# Designing a nanobody against a SinR family protein

The surface this nanobody covers is made of neighboring helices and the loops beside them, with acidic side chains set among small and polar ones. It belongs to a SinR family protein from the Patescibacteria group. All structures and binding outcomes here are computed predictions, not measurements.

Target sequence: MSKIFLVTYDLGAPETRQNYVELGNAIKSMFSKWARPAKSVWLIQSDDGAGEVRDAIKSHLDSNDKLLVVSLGGAWGTFNISKEVTDWMRKNI

Starting nanobody: EVQLVESGGGLVQAGGSLRLSCAASGFTSRIKRMDWYRQAPGKQRVVVASILRDGFTNYSNSVKGRFTISRDNAKNTVYLQMNSLKPEDTAVYYCAAAVKFPGERTQLYWGQGTQVTVSS

Structure prediction before any mutation:
Amino acid sequence: MSKIFLVTYDLGAPETRQNYVELGNAIKSMFSKWARPAKSVWLIQSDDGAGEVRDAIKSHLDSNDKLLVVSLGGAWGTFNISKEVTDWMRKNI
Amino acid sequence: EVQLVESGGGLVQAGGSLRLSCAASGFTSRIKRMDWYRQAPGKQRVVVASILRDGFTNYSNSVKGRFTISRDNAKNTVYLQMNSLKPEDTAVYYCAAAVKFPGERTQLYWGQGTQVTVSS
């Protein structure tokens, strides 16, 4: 059964803008449905569990990086998030 | 200085198979992950498969179930078995090594790429 996950991360020093770009491209590659509400925040669809989603993304991280993956329960609210993203959320969550 | 040499690309009919190889040399004990990326004309280079030092594998959604990454540690070689190939798999395929040196963030080293063309 497909689920929507919130993904957020913080890359530890030393890090570059290119490191964030590369991670974002990996996330887009791994998940066919995604939205990006903020720089380090993604919404993704997966048939896998949170642990499997975490492990896939973790494979592109260093040991001092932080990652949180949370399955969404349906209720949500936003402030100053683009209409494109909130439309996506209404359709998919 | 990590060096990567890909081989195995070519022209294949849709539904066919190819096996890519990538031989790594230099600082191989510091490689934490090996990847296959691909770049189709006019598109960004994207990761399609990864294998970690402990054997954990990960795949892009578009190739999961059709492609298999594996490695031979004795030869410092990683493979990509590509089955059920589709025209949309046409791209230059790049081997990459994620290398961690002390005091630095993990950096990617790249091969020169090998062309895979899937005809309909």

Residues are numbered sequentially along each chain, not by an antibody scheme. Each round makes substitutions in the reference, the best nanobody so far, and is judged against it.

1. What happens on changing Glu104 to Phe and Thr106 to Tyr in CDR3? Result: The modelled interface deteriorates sharply. In the reference, Glu104 grazes target Pro14, while Thr106 hydrogen-bonds to target Asp62 through backbone and side chain. The variant has no reliable placement, so crowding by the new rings is only a possible explanation.

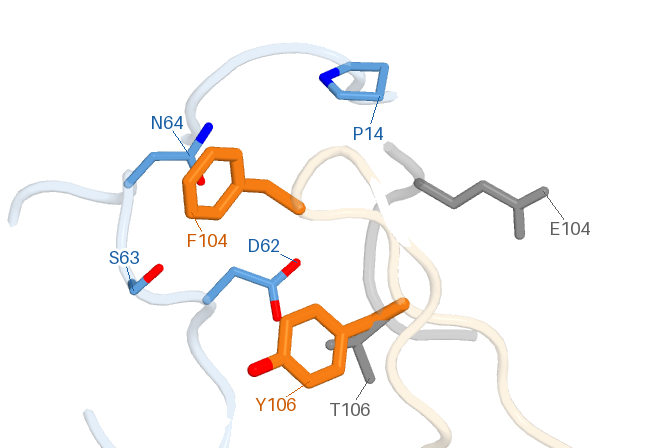
Glu104 to Phe and Thr106 to Tyr are overlaid on the reference pose, with old side chains gray, new ones orange, and target Pro14, Asp62, Ser63 and Asn64 blue. In every panel, a dashed line is a polar contact in that particular model; the description keeps to bonds found in a majority of the models.

2. What about Leu52 to Asp in CDR2, with Arg105 to Pro in CDR3? Result: The pair comes out far behind in the prediction. Leu52 rests on target Ser59, and Arg105 forms salt bridges with target Asp62 and Asp65. No dependable complex emerges, plausibly because proline cannot replace those bridges and aspartate adds negative charge against an acidic surface.

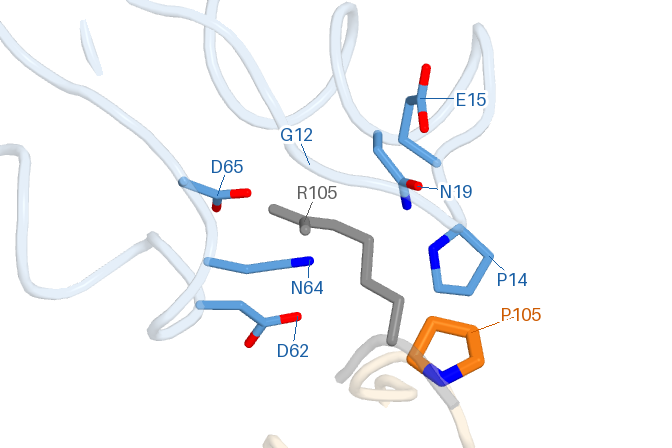
Arg105 to Pro is overlaid on the reference pose near target Gly12, Asp62 and Asp65.

3. How do Leu52 to Ser and Glu104 to Arg fare? Result: They are computed to be strongly unfavorable. Serine offers target Ser59 less surface than leucine, and arginine reverses the charge beside target Pro14. With the variant's position uncertain, either could be responsible.

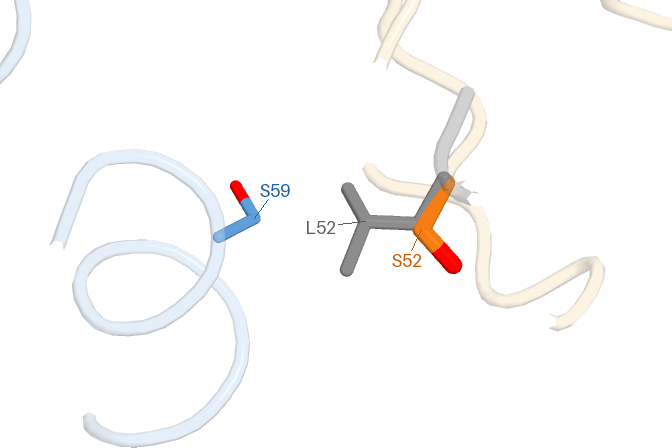
Leu52 to Ser is shown beside target Ser59.

4. What follows from Asn58 to Asp and Tyr59 to Arg in CDR2? Result: They are predicted to destabilize the complex greatly. Asn58 lies against target Ala56, and Tyr59 brushes target Met30. Charges may suit these nonpolar neighbors poorly, though there is no trustworthy structure to check.

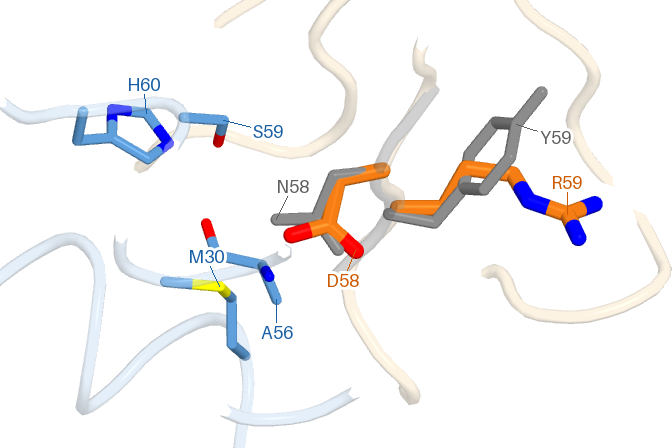
Asn58 to Asp and Tyr59 to Arg are overlaid on the reference pose near target Met30 and Ala56.

5. What do Thr106 to His and Gln107 to Lys do in CDR3? Result: The modelled interface improves, and this becomes the reference. His106 keeps threonine's hydrogen bonding to target Asp62, packs against that residue and also bonds to target Glu22. Binder Lys100 now meets Asp62, while Arg105 loses its hydrogen bond to the backbone of target Gly12. Position 107 has no lasting contact before or after, so histidine's longer polar reach is the likelier cause, though it is not isolated.

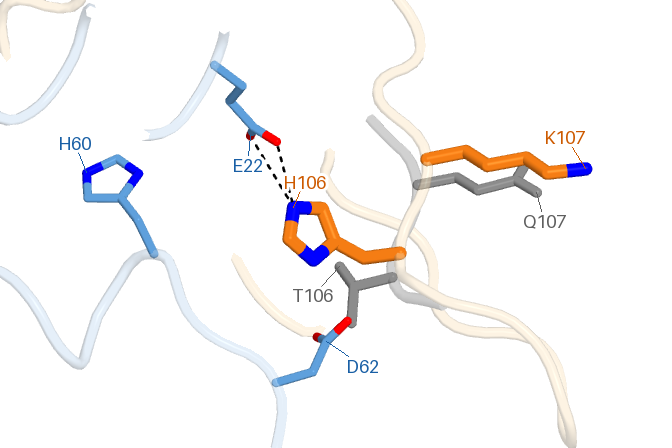
Thr106 to His and Gln107 to Lys appear with target Glu22, His60 and Asp62.

6. What if Asn58 to Ser accompanies His106 to Thr and Lys107 to Gln? Result: The variant falls far behind in the prediction. It undoes the previous round, removing the histidine that spans target Glu22 and Asp62, and shortens a side chain lying against target Met30 and Ala56. Its own contacts cannot be assigned reliably.

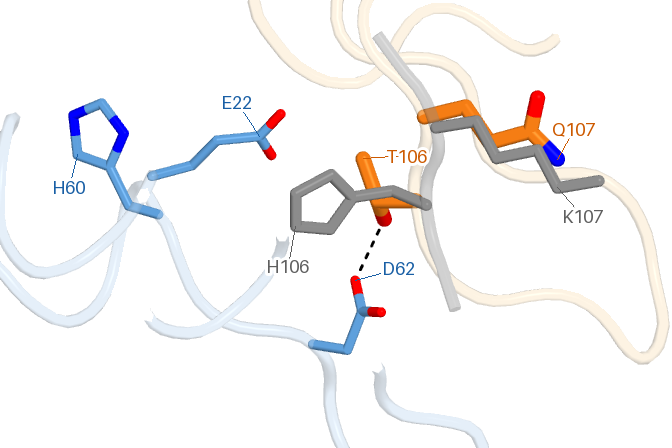
His106 to Thr and Lys107 to Gln appear with target Glu22, His60 and Asp62.

7. Where do Leu52 to Thr, Asn58 to Ser and His106 to Thr lead? Result: The computed effect is very unfavorable. No clear binding arrangement is found. Losing histidine's reach to target Glu22 may contribute, as may the smaller CDR2 side chains facing target Ser59 and Ala56.

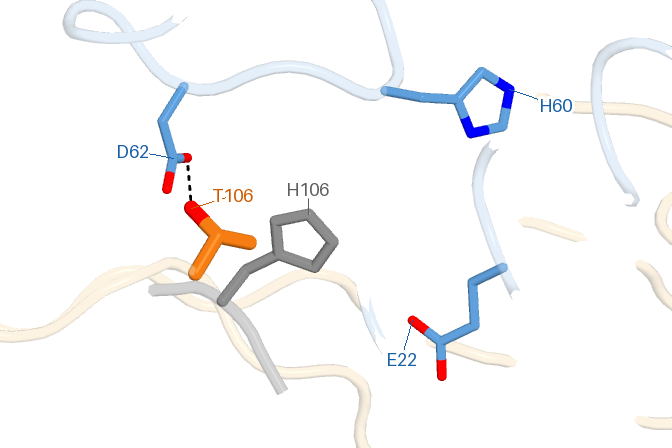
His106 to Thr is shown with target Glu22, His60 and Asp62.

8. And Asn58 to Ile with His106 to Thr? Result: The modelled interface deteriorates severely. Isoleucine might seem suited to target Met30 and Ala56, but the nanobody finds no convincing position. Rounds 6 to 8 all remove His106, which suggests, without proving, that its bonds to target Glu22 and Asp62 matter.

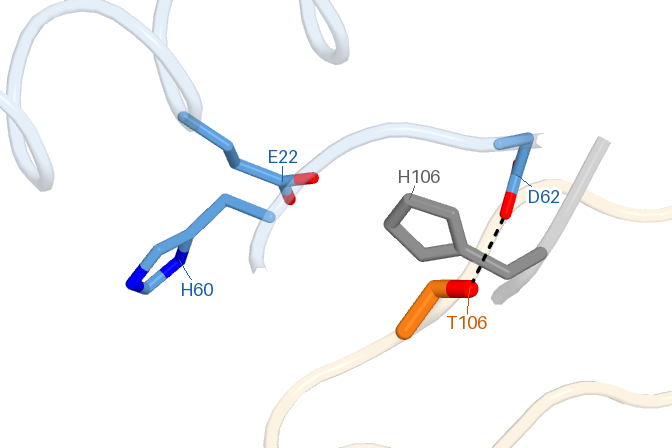
Target Glu22, His60 and Asp62 are drawn around His106 to Thr.

9. What comes of Leu52 to Ile with Leu108 to Asp in CDR3? Result: The pair comes out behind in the prediction. Ile52 preserves leucine's contact with target Ser59, although binder Phe56 loses its own. Where Leu108 rested on target Glu22, Asp108 brings a like charge close, making repulsion a reasonable inference.

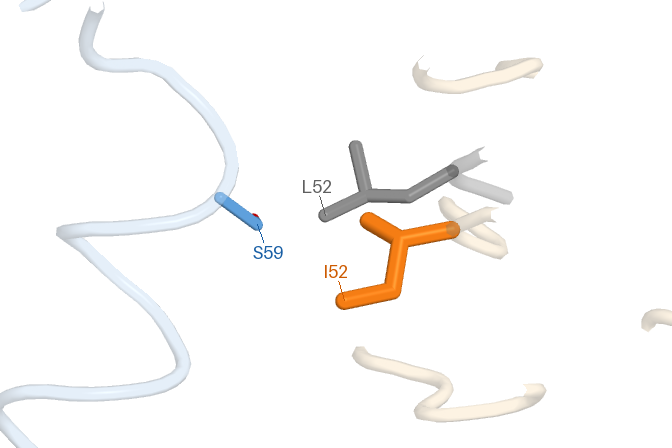
Leu52 to Ile is shown beside target Ser59.

10. How does the complex respond to Phe56 to Lys and Asn58 to Ser in CDR2, plus Arg105 to Lys? Result: The set is predicted to stabilize it, giving a new reference. Lys105 keeps arginine's salt bridges to target Asp62 and Asp65 and adds hydrogen bonds to target Asn64 and the Gly12 backbone. Lys56 and Ser58 only skim the helix their predecessors lay against. Framework Arg45 and Val46 gain contact with target Asn25, while binder Lys100 leaves Asp62 and binder Asp35 nears the like-charged target Glu22. The new bonds may outweigh the losses, but no single substitution can be credited.

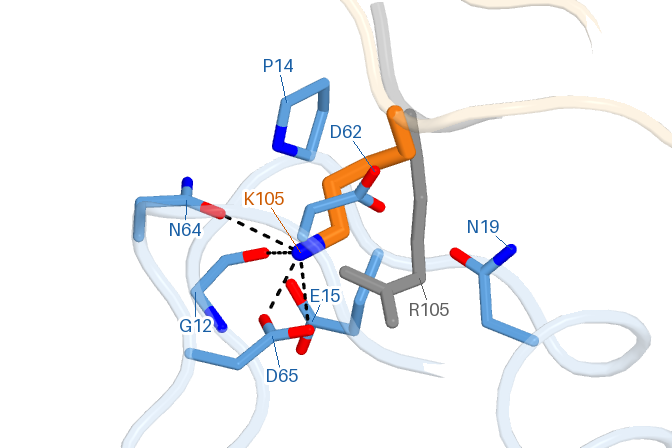
Arg105 to Lys appears with target Gly12, Asp62, Asn64 and Asp65.

11. What should we expect from Lys32 to Ala in CDR1, with Lys105 to Val and Leu108 to Arg? Result: A large destabilization is predicted. Both lysines form salt bridges with target Asp62, which alanine and valine cannot do. Arginine could in principle pair with target Glu22, where Leu108 sat, but no credible model shows this.

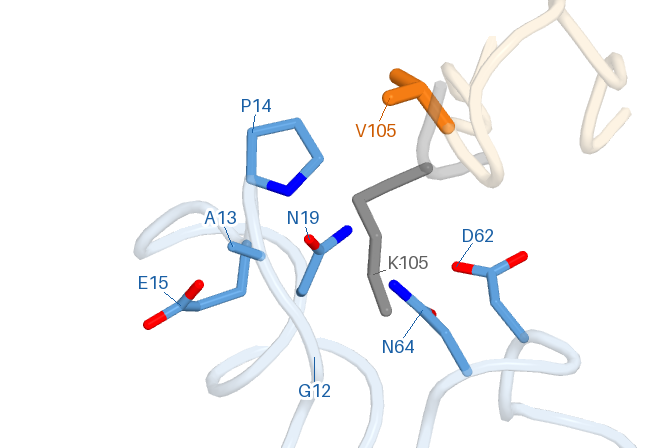
Lys105 to Val is overlaid on the reference pose near target Gly12, Pro14, Asp62 and Asn64.

12. What is the effect of Lys56 to Phe and Thr57 to Ala? Result: The prediction is about level, and the reference stays. Phe56 again covers target Asp55, Ala56 and Ser59, where lysine only grazed Asp55, and framework Lys64 gains a salt bridge to target Asp48. Neither residue at 57 makes a lasting contact. The contacts do not explain the lack of gain.

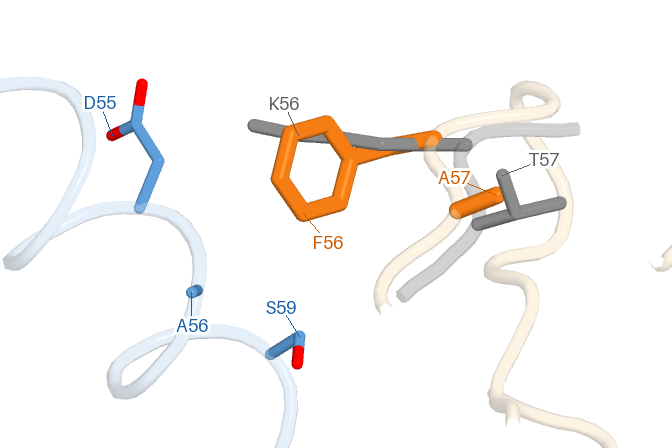
Lys56 to Phe and Thr57 to Ala appear with target Asp55, Ala56 and Ser59.

13. How about Arg33 to Phe in CDR1, with Leu108 to Phe? Result: This is computed to be highly unfavorable. Arg33 forms a salt bridge with target Glu22, bonds to the backbone of target Ser59 and leans on target His60; Leu108 also touches Glu22. The variant cannot be placed with confidence, perhaps because phenylalanine supplies none of arginine's polar interactions.

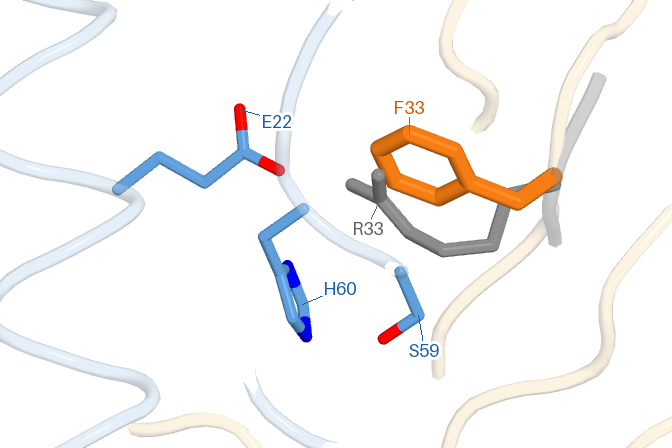
Arg33 to Phe is overlaid on the reference pose near target Glu22, Ser59 and His60.

14. What if Lys56 to Phe comes with Glu104 to Gln? Result: The variant comes out ahead in the prediction and becomes the reference. Phe56 regains its packing against target Asp55, Ala56 and Ser59, while position 104 has no persistent contact in either form. The contrast with round 12 suggests that removing a negative charge near an acidic target helps, or that Ala57 offset a benefit from Phe56.

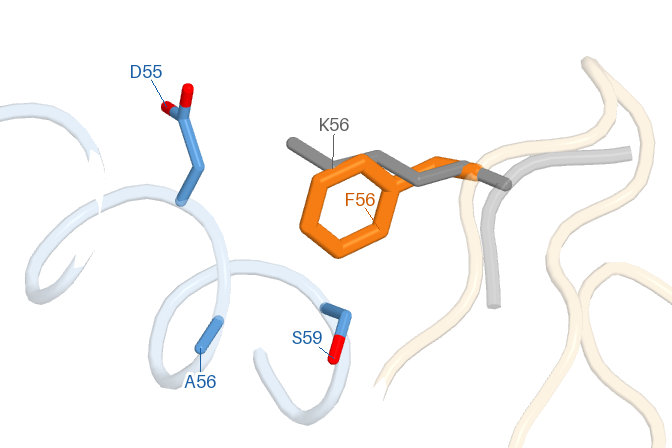
Lys56 to Phe is shown with target Asp55, Ala56 and Ser59.

15. What do Ser58 to Ile and Tyr59 to Gly bring? Result: The modelled interface deteriorates markedly. Ile58 settles against target Met30, which serine only brushed, but Gly59 gives up tyrosine's light touch there, and binder Phe56 loses contact with target Ser59. A flexible glycine beside a branched isoleucine may unsettle CDR2.

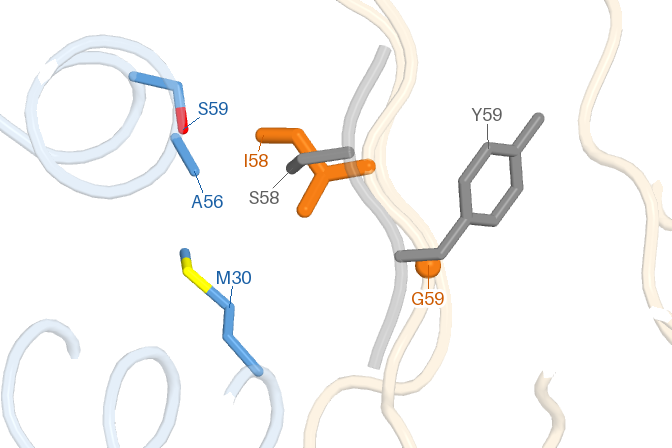
Ser58 to Ile and Tyr59 to Gly appear with target Met30, Ala56 and Ser59.

16. How do Ser58 to Lys and Leu108 to Arg compare with the reference? Result: They trail far behind in the prediction. Ser58 sits lightly by target Met30 and Ser59, and Leu108 lies against target Glu22. No reliable arrangement emerges; the long side chains may not fit, even though their charge complements the target's acidic groups.

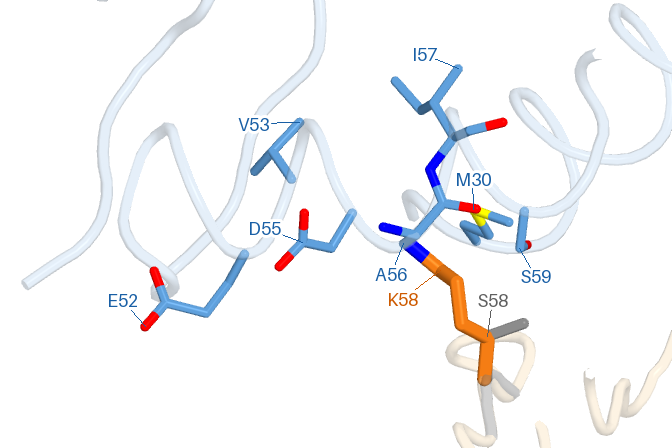
Ser58 to Lys is overlaid on the reference pose near target Met30, Ala56 and Ser59.

17. What happens with Ser50 to Glu, Phe56 to Met and Tyr59 to Trp, all in CDR2? Result: They are predicted to destabilize the complex severely. Larger side chains replace those just reaching target His60 and Met30, and the ring covering target Asp55, Ala56 and Ser59 is removed. Crowding or lost packing could be responsible, but the variant's placement is too uncertain to tell.

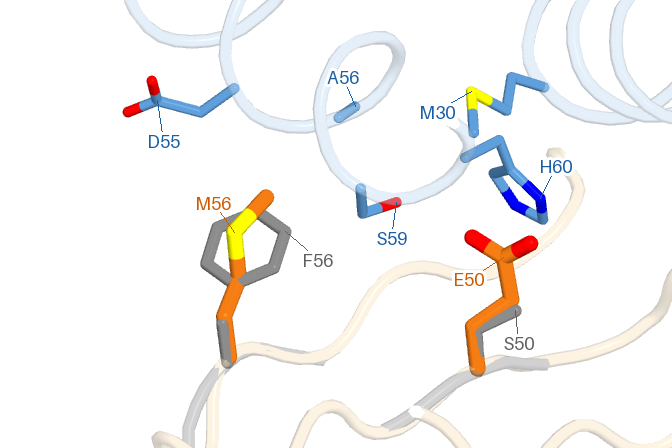
Ser50 to Glu and Phe56 to Met are overlaid on the reference pose near target Asp55, Ala56, Ser59 and His60.

The best design overall is that of round 14, which comes out far ahead of the start in the prediction and has a confidently modelled interface. It carries Asn58 to Ser, Glu104 to Gln, Arg105 to Lys, Thr106 to His and Gln107 to Lys.

Final nanobody: EVQLVESGGGLVQAGGSLRLSCAASGFTSRIKRMDWYRQAPGKQRVVVASILRDGFTSYSNSVKGRFTISRDNAKNTVYLQMNSLKPEDTAVYYCAAAVKFPGQKHKLYWGQGTQVTVSS

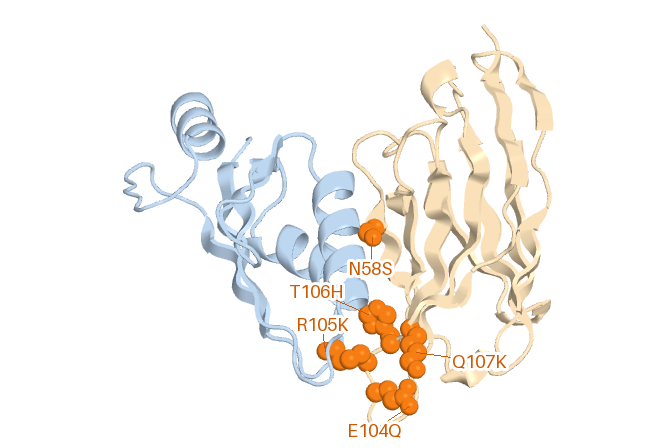
The whole final complex shows the target in pale blue and the nanobody in pale orange, with side chains that differ from the start as orange spheres.

So what does this target want from a binder? The predictions favor positive and hydrogen-bonding side chains around target Asp62, Asp65 and Glu22. On the binder, that means lysine at 32 and 105, arginine at 33, and histidine at 106 to span Glu22 and Asp62. A neutral residue at 104 may help.

Along the helices, the favored design has leucine at 52 and 108, phenylalanine at 56 (though lysine is tolerated) and a small, neutral side chain at 58 beside Tyr59. Its framework Arg45, Val47 and Asn61 add backbone hydrogen bonds along the stretch of target Asn25 and Ser29.

The predictions disfavor variants that remove the basic anchors or His106, put an acid beside target Glu22, or place charged or bulky residues at binder position 58. Every round combines substitutions, so each of these single-position preferences remains an inference.